Editing a nanobody against a bacterial response regulator

The target is a two-component system response regulator from bacteria, a member of a family of signalling proteins that are typically switched by phosphorylation.
Target sequence: MLARILIVEDHPDSREILRIQIERLGYGVIEARSGEEAIEKALAQNPDLIIMDLRLPGINGIEATVVLKQSSNTSHIPVIAHSASREENCKAEALKAGMVEFLPKPTPPKVFAEVLQRHLGMSTEGQYRRAGGN

The binder is a nanobody of 119 residues, numbered sequentially along the chain shown rather than by an antibody scheme.
Starting binder: QVQLVESGGGLVQAGGSLRLSCAASGSIGIIFAMGWYRQAPGKQRELVATIVANGRINYADSVKGRFTISRDNAKNTVYLQMNSLKPEDTAVYYCRHLMQDGGIVFFYWGQGTQVTVSS

Computed backbone of the complex, before any changes:
Amino acid sequence: MLARILIVEDHPDSREILRIQIERLGYGVIEARSGEEAIEKALAQNPDLIIMDLRLPGINGIEATVVLKQSSNTSHIPVIAHSASREENCKAEALKAGMVEFLPKPTPPKVFAEVLQRHLGMSTEGQYRRAGGN
Amino acid sequence: QVQLVESGGGLVQAGGSLRLSCAASGSIGIIFAMGWYRQAPGKQRELVATIVANGRINYADSVKGRFTISRDNAKNTVYLQMNSLKPEDTAVYYCRHLMQDGGIVFFYWGQGTQVTVSS
């Protein structure tokens, strides 16, 4: 079963590029265009991981993550920040909201793949590797 | 249970104004956001305006400068002041709250109120 990643990005061209990038790494993709849609789809479709743009229409990515972490059926989903800002206060806010990683724009594809594997490797290989001791 | 009741819709001439209200009642939990959506015949429901618990406000481009969202937290009520109305604003307007109830986050929707703008 392919791990399914919810990508949250309001710009259509950027979202398409990200979708293709994630699909080429071997993952399924769920798309959202706003913070509200991200919450709605996380609740309905139970993605294995969320890549969250911090600047979104309506509720922003920080606010959406706070909401997701305060709902018992989505609080387990790792959320990765995806942001043009590299300032320490923006990263600190993301981590305090409950995000597990902060990826700046741009992030090299190899780094992107490594971060996804870090947070998904146990869930996608967990049954096989945990039963085998790894 | 939470109920959302919209009011203030009706028929108005182009260029006119309406003020929508949405009162929340019942066991009101933690509110994360309140907002207004609309659905015209044959179209998908679309965001009109959102006010987040911390006071941050966002508008759809199509209504910016004409519509104003506000709230009265003491009355658990959110408002939409609609000025310079156009026939294109004709739709059913829905109030929506995003709030926690019993440790789970829900979207709560009102029944909707019709707004009709005649030319």

Both the structures and the effects on binding described here are computed, and none has been tested in the laboratory.

The site combines helical and loop surfaces of the target. The helices offer nonpolar Ile39, Leu43, Val66 and Val67, acidic Glu36, Glu40 and Glu63, and polar Gln70. The loops add Arg33, Pro57, Gly58, Ile59, Asn60, Ser71 and Ser72. The nanobody meets this surface with all three of its binding loops, CDR1, CDR2 and CDR3. Each variant below is compared with the template, meaning the best design so far.

1. Q: In CDR3, Ile104 lies lightly against target Ser71, Ser72 and Asn73, while Val105 packs on target Val67 and Ser71. What happens with I104T and V105L together?
A: The pair is predicted to be deleterious, and the template stays. Thr104 packs on Asn73, and Leu105 reaches further, to Ile39 and Leu43. However, the backbone hydrogen bond from position 105 moves from Ser71 to Asn73, and binder Phe32 loses Gln70. Leucine's extra size may disturb the fit around it, though the two edits can't be separated.

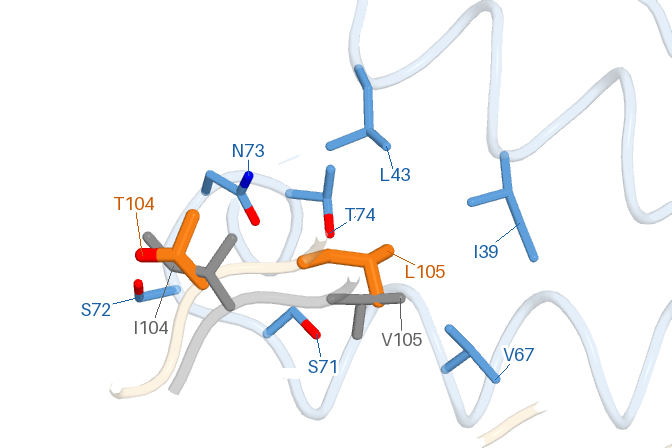
Close-up of V105L and I104T, with the old side chains gray, the new ones orange and target residues Ile39, Leu43, Val67, Ser71, Ser72, Asn73 and Thr74 blue. Each close-up shows one of several predicted models, with close polar atoms joined by dashes; only those that persist from model to model count as bonds in the text.

2. Q: Met34 is in CDR1 but has no steady contact with the target. What does M34V do?
A: The edit is predicted to be beneficial, so M34V is carried into the template. Val34 doesn't touch the target either, so the contacts can't explain the gain. An indirect effect through the nanobody's own packing is possible, but it isn't shown.

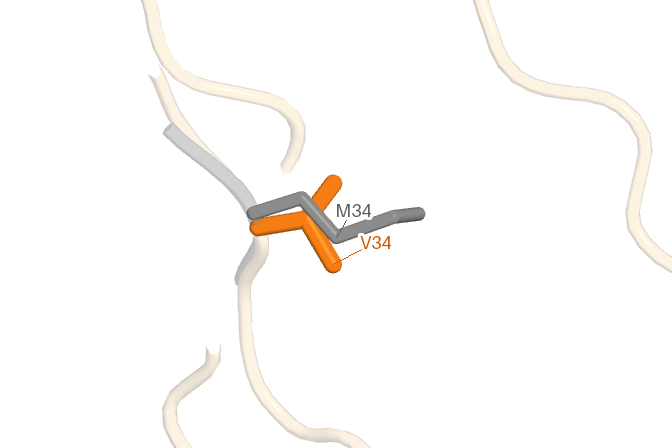
Close-up of M34V, where no target residue is close enough to be drawn.

3. Q: CDR3 residue Phe107 packs on target Glu36, Ile39, Glu40 and Leu43. What if F107L is combined with I104H?
A: This variant is expected to be a much weaker binder, and the template is kept. His104 gains a hydrogen bond to Ser72, but Leu107 keeps only Glu40 of Phe107's four partners. Leucine lacks the broad aromatic ring, which probably contributes to the loss, although I104H may share the blame.

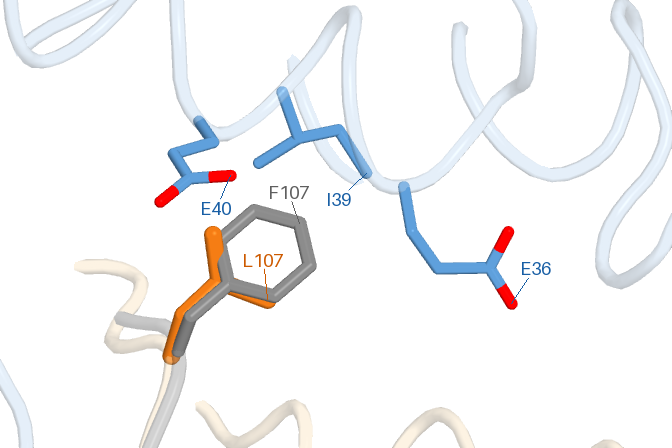
Close-up of F107L, with the old binder laid onto the new pose and target residues Glu36, Ile39 and Glu40 drawn.

4. Q: Three edits arrive together: F32E in CDR1, and R96K and V105T in CDR3. How does the variant compare?
A: Predicted affinity is far lower, so none of the three is kept. Phe32 packed on target Val67 and Gln70, and Glu32 retains only Val67. Lys96 still forms a salt bridge, now with Glu40 instead of Glu36. Thr105 hydrogen-bonds to Ser71 and touches Leu43 but gives up Val67. One likely factor is the charge placed at position 32 against nonpolar Val67.

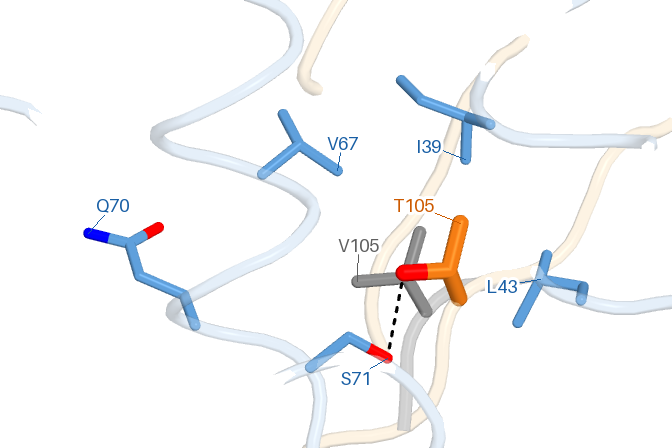
Close-up of V105T, with target residues Ile39, Leu43, Val67, Gln70 and Ser71 drawn.

5. Q: Gly103, in CDR3, uses its backbone to hydrogen-bond with target Ser72. What does G103S change, tried alone?
A: It is predicted to be harmful, and Gly103 remains. Ser103 keeps the backbone-to-backbone hydrogen bond, and its side chain also hydrogen-bonds to Ser72. Since the contact survives, the cost may come from fitting any side chain where glycine had none.

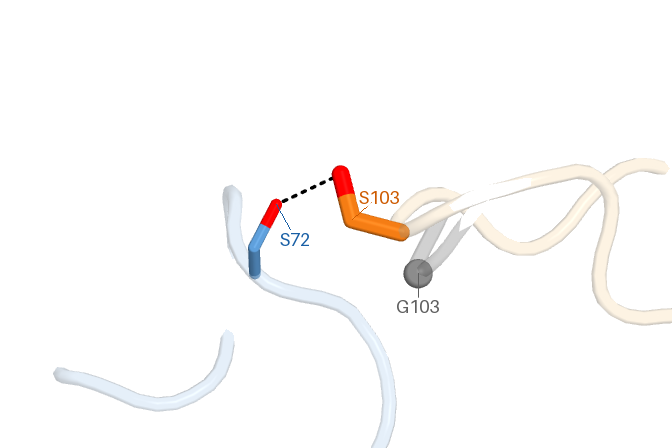
Close-up of G103S, with target residue Ser72 drawn.

6. Q: Phe107 packs on Glu36, Ile39, Glu40 and Leu43 of the target. What does F107V do by itself?
A: The variant is predicted to bind much more weakly, and Phe107 stays. The model no longer settles on a dependable placement, so Val107's contacts can't be read. Valine is much smaller than phenylalanine and has no ring, so it probably can't cover the same surface.

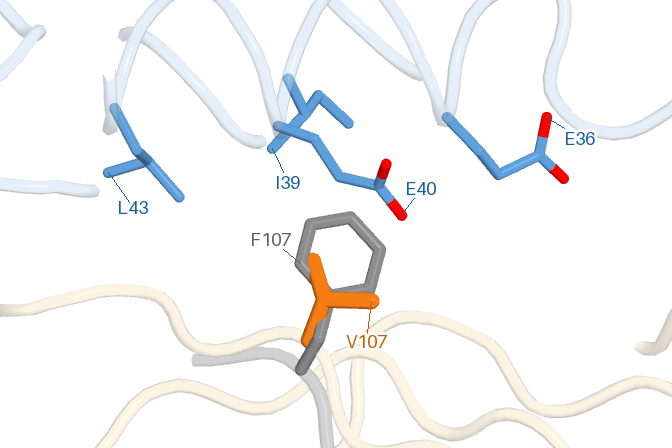
Close-up of F107V, with target residues Glu36, Ile39, Glu40 and Leu43 drawn.

7. Q: Ala33, in CDR1, packs on target Ile59, and Gly103 holds Ser72 through its backbone. What follows from A33P plus G103L?
A: The combination is predicted to be strongly deleterious, and the template is unchanged. No reliable binding arrangement emerges, so neither new residue has contacts to interpret. Leucine's bulk at a glycine position is a plausible problem, but A33P could be equally responsible.

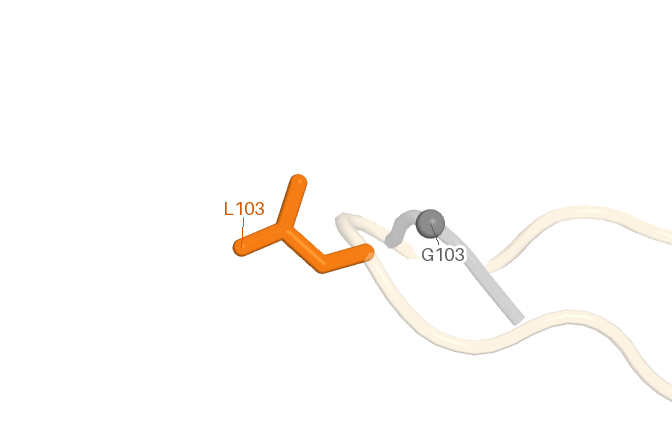
Close-up of G103L, with the variant laid onto the earlier design's pose and no target residue close enough to be drawn.

8. Q: Leu98 packs on target Ile39 and Val67, near Phe107 in CDR3. What if both become tyrosine, as L98Y and F107Y?
A: Expect a far weaker binder, according to the predictions; both edits are dropped. The modeled complex is again too uncertain to give contacts for either tyrosine. Each edit adds a polar hydroxyl to a side chain that had been meeting nonpolar surface, which may be part of the cost.

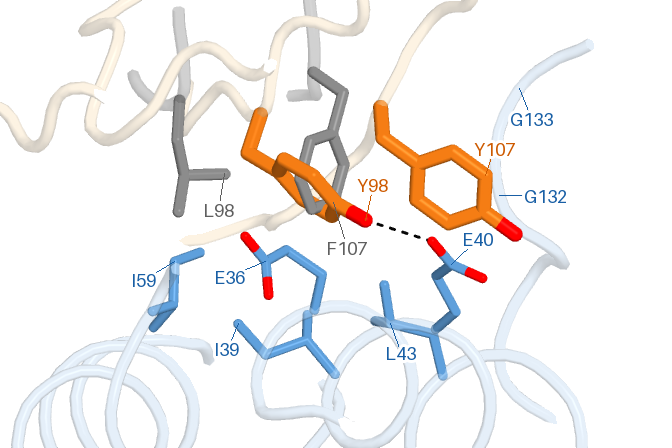
Close-up of F107Y and L98Y, with target residues Glu36, Ile39, Glu40, Leu43, Ile59, Gly132 and Gly133 drawn.

9. Q: The side chain of Gln100, in CDR3, hydrogen-bonds to the backbone of target Gln70, while Ile104 grazes Ser71, Ser72 and Asn73. What do Q100V and I104E do together?
A: The variant is predicted to bind much more tightly, and both edits join the template. Val100 only brushes Val67 and Gln70, and Glu104 has no steady contact. Elsewhere, Phe32 picks up Glu63, Leu47 picks up Pro57 and Thr50 picks up Gly58, while the backbone hydrogen bond from Val105 to Ser71 disappears. The Gln100 hydrogen bond seems dispensable here, but the contacts don't account for so large a gain.

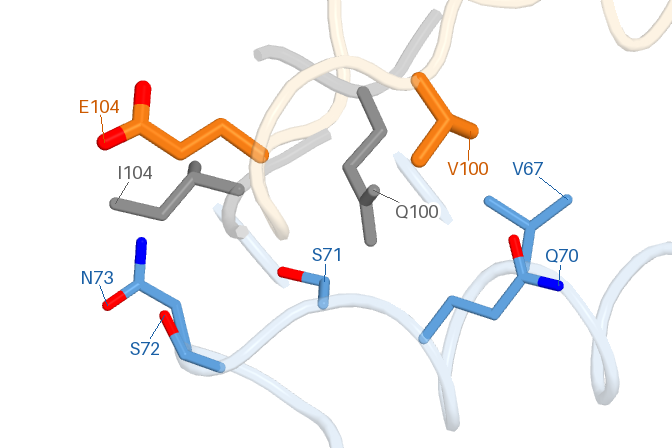
Close-up of I104E and Q100V, with target residues Val67, Gln70, Ser71, Ser72 and Asn73 drawn.

10. Q: In the new template, Phe32 packs on target Glu63 and Val67, Arg96 forms a salt bridge with Glu40, and Gly103 bonds to Ser72 through its backbone. What do F32L, R96P and G103L do to it?
A: Together they are predicted to be very harmful, and the template stands. No trustworthy pose remains from which to read new contacts. Proline has no charge to pair with Glu40, which is one probable loss among three edits that can't be separated.

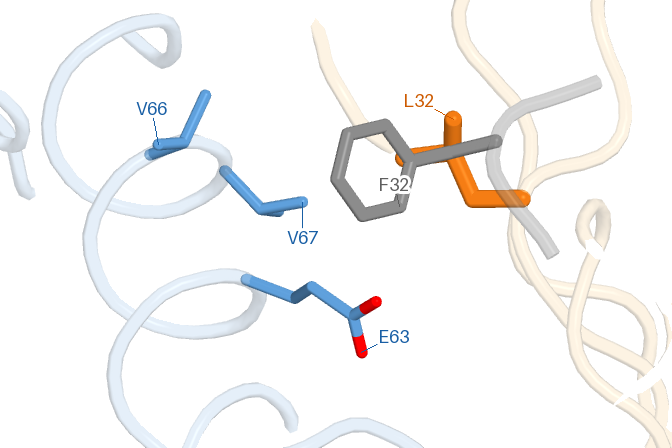
Close-up of F32L, with target residues Glu63, Val66 and Val67 drawn.

11. Q: What if R96P is instead joined by L98W and G103Y, all in CDR3? Leu98 now makes only light contact with target Ile39, Ile59 and Val67.
A: Predicted affinity is much lower, and all three edits are set aside. The model can't place this variant with confidence either. Two large aromatic side chains, one of them replacing glycine, may be too bulky for this stretch, and the salt bridge from position 96 is no longer possible.

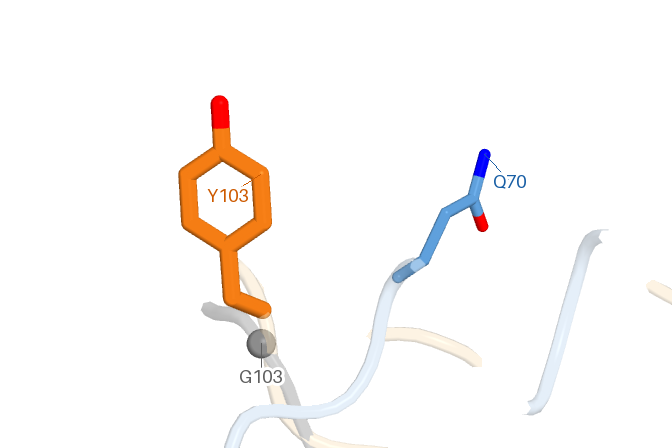
Close-up of G103Y, with target residue Gln70 drawn.

12. Q: L98M and V105L are both nonpolar swaps in CDR3, where Val105 packs on target Leu43 and Val67. How do they fare as a pair?
A: The variant is expected to be a far weaker binder, so Leu98 and Val105 remain. Met98 packs on Ile39, and Leu105 gains Ile39 but loses Leu43. Binder Val52 gains Ile59, while Phe107 loses Glu36. These modest exchanges don't explain the size of the drop.

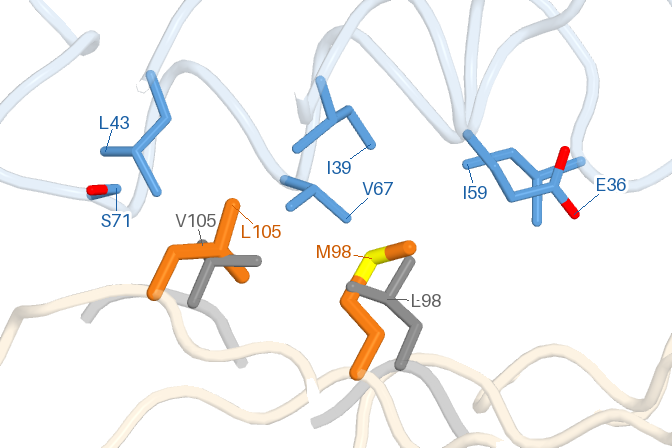
Close-up of V105L and L98M, with target residues Glu36, Ile39, Leu43, Ile59, Val67 and Ser71 drawn.

13. Q: G103E, V105A and F107Y alter three CDR3 contact residues at once. What is the result?
A: This set is predicted to be severely deleterious, and the template doesn't change. The interface can't be modeled reliably, so the new contacts are unknown. Alanine offers less nonpolar surface to Leu43 and Val67 than valine does, a likely contributor alongside the other two edits.

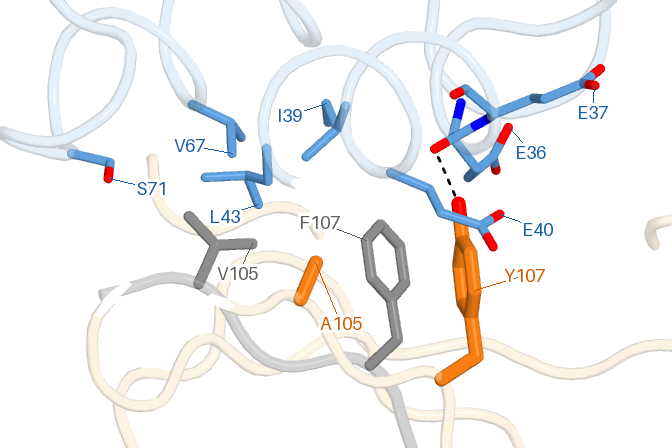
Close-up of F107Y and V105A, with target residues Glu36, Glu37, Ile39, Glu40, Leu43, Val67 and Ser71 drawn.

14. Q: I31V in CDR1, N58S in CDR2 and V100I in CDR3 make a gentler set. Ile31 has no steady target contact, and Asn58 lightly touches Leu56, Pro57 and Gly58. What changes?
A: The set is predicted to be neutral, and the template is retained. Ile100 packs more firmly on target Val67, whereas Ser58 keeps only a light touch on Gly58. Small changes in side-chain size and polarity may simply balance out.

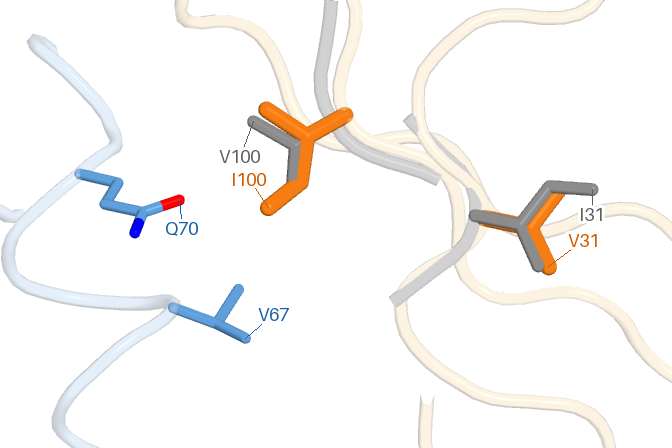
Close-up of V100I and I31V, with target residues Val67 and Gln70 drawn.

15. Q: Ile57 sits in CDR2 without a steady contact to the target. Does I57L matter?
A: It is predicted to be harmless but no improvement, so Ile57 stays. Leu57 makes no steady contact either. Swapping one nonpolar residue for another of the same size, away from the target, would plausibly have little effect.

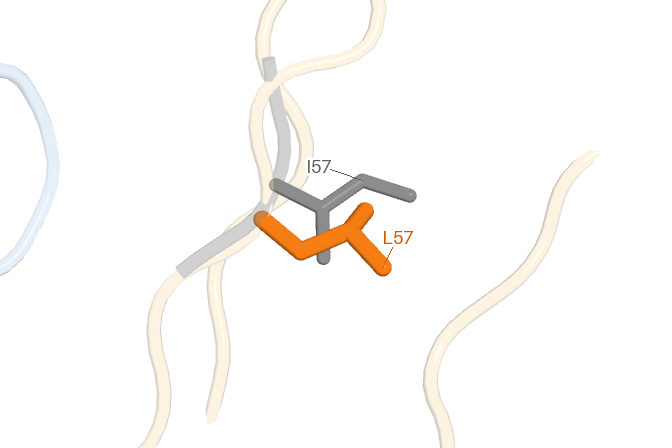
Close-up of I57L, where no target residue is close enough to be drawn.

16. Q: I30G in CDR1 comes with A53N and N58D in CDR2. Ile30 and Ala53 have no steady target contact, while Asn58 only grazes the loop around Gly58. What is the outcome?
A: The trio is predicted to be helpful, and all three edits enter the template. Asp58's side chain now hydrogen-bonds to the backbone of Gly58, and Val100 packs on Val67. Gly30 and Asn53 still don't touch the target. The new polar contact at Asp58 may help, but no variant isolates it.

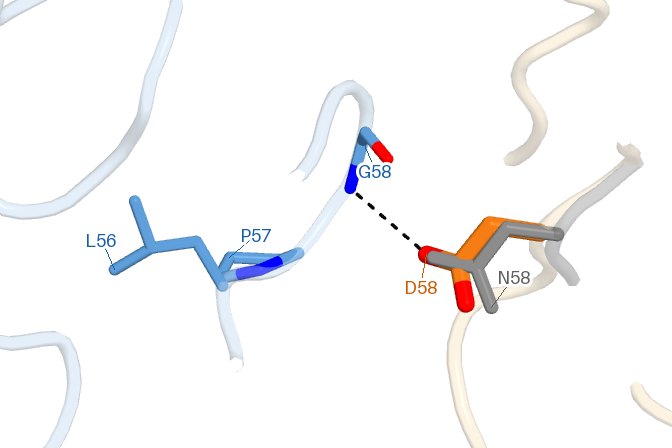
Close-up of N58D, with target residues Leu56, Pro57 and Gly58 drawn.

17. Q: Phe32 now packs on target Glu63, Val66 and Val67. What do F32Y, V105L and F107Y do together?
A: They are predicted to weaken binding greatly, and none is adopted. Tyr32 gains Ile59 and a side-chain hydrogen bond to the backbone of Glu63. Leu105 adds Ile39. Tyr107 hydrogen-bonds to the backbone of Glu36 but loses Ile39, Val100 loses Val67, and Gly103 loses one of its hydrogen bonds to Ser72. The polar hydroxyl at 107 may suit the nonpolar surface poorly.

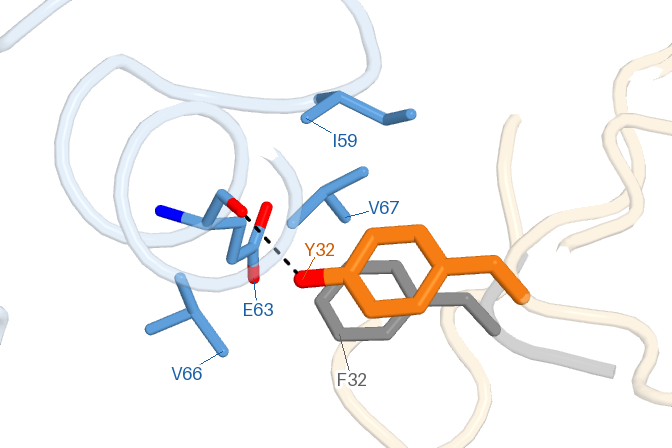
Close-up of F32Y, with target residues Ile59, Glu63, Val66 and Val67 drawn.

18. Q: T50F and D58E in CDR2 are paired with F107L in CDR3. Thr50 packs on target Gly58. Where does this lead?
A: Predicted affinity falls sharply, and the template is kept. Phe50 reaches Glu36 and Ile59 as well as Gly58, and Glu58 keeps the hydrogen bond to Gly58 while adding Pro57. Leu107, however, loses Ile39, and Gly103 loses a hydrogen bond to Ser72. Replacing the aromatic ring at 107 probably contributes, despite the contacts gained elsewhere.

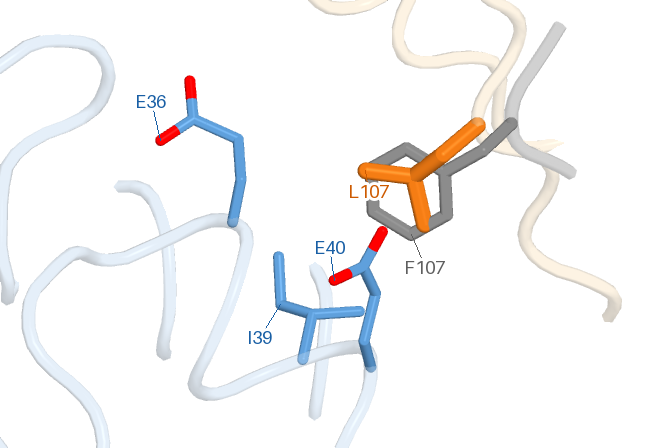
Close-up of F107L, with target residues Glu36, Ile39 and Glu40 drawn.

The best design overall is the variant from paragraph 16. It carries M34V, Q100V, I104E, I30G, A53N and N58D, and it is predicted to bind much more tightly than the starting nanobody.
Final binder: QVQLVESGGGLVQAGGSLRLSCAASGSIGGIFAVGWYRQAPGKQRELVATIVNNGRIDYADSVKGRFTISRDNAKNTVYLQMNSLKPEDTAVYYCRHLMVDGGEVFFYWGQGTQVTVSS

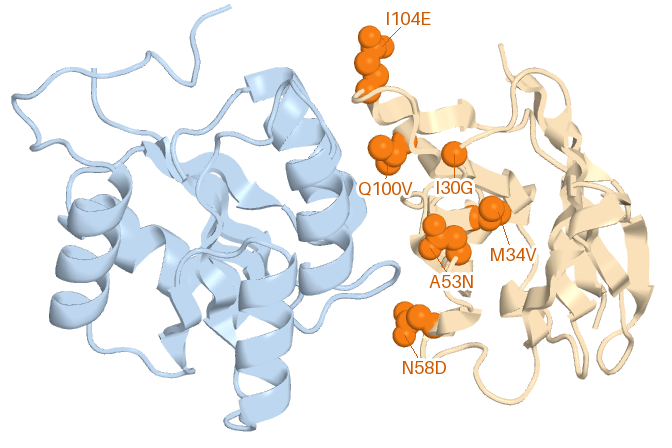
The whole final complex, with the target pale blue, the binder pale orange and the side chains that differ from the start shown as orange spheres.

What this target wants from a binder

The predictions most clearly favor phenylalanine at binder position 107, against target Glu36, Ile39 and Glu40. Valine alone is predicted to be very harmful there, and leucine and tyrosine appear only in variants that do badly. Glycine suits position 103, where the backbone bonds to Ser72. Serine alone is predicted to be harmful, and larger residues appear only in failing combinations.

Other preferences are less certain because the edits came in groups. Phenylalanine at 32, leucine at 98 and valine at 105 serve the nonpolar surface around Ile39, Leu43, Val66 and Val67, and no replacement tried at these positions belongs to an improved variant. Arginine at 96 pairs with the target's acidic helix. Proline can't do this, while lysine kept a salt bridge in a variant that still fared badly. Arg56, never edited, forms a salt bridge with Glu63 and hydrogen-bonds to the backbone of Gly58.

Position 58 favors a short polar side chain, with aspartate in the best design. Position 100 accepts small nonpolar residues near Val67. Glutamate at 104 belongs to a strongly improved pair, though its own share is unknown. M34V shows that an edit without target contact can still matter in the predictions.

The things to avoid are shrinking or adding polarity at 107, adding a side chain at 103, and losing the positive charge at 96. New contacts are not enough by themselves: several variants gained them and were still predicted to bind more weakly.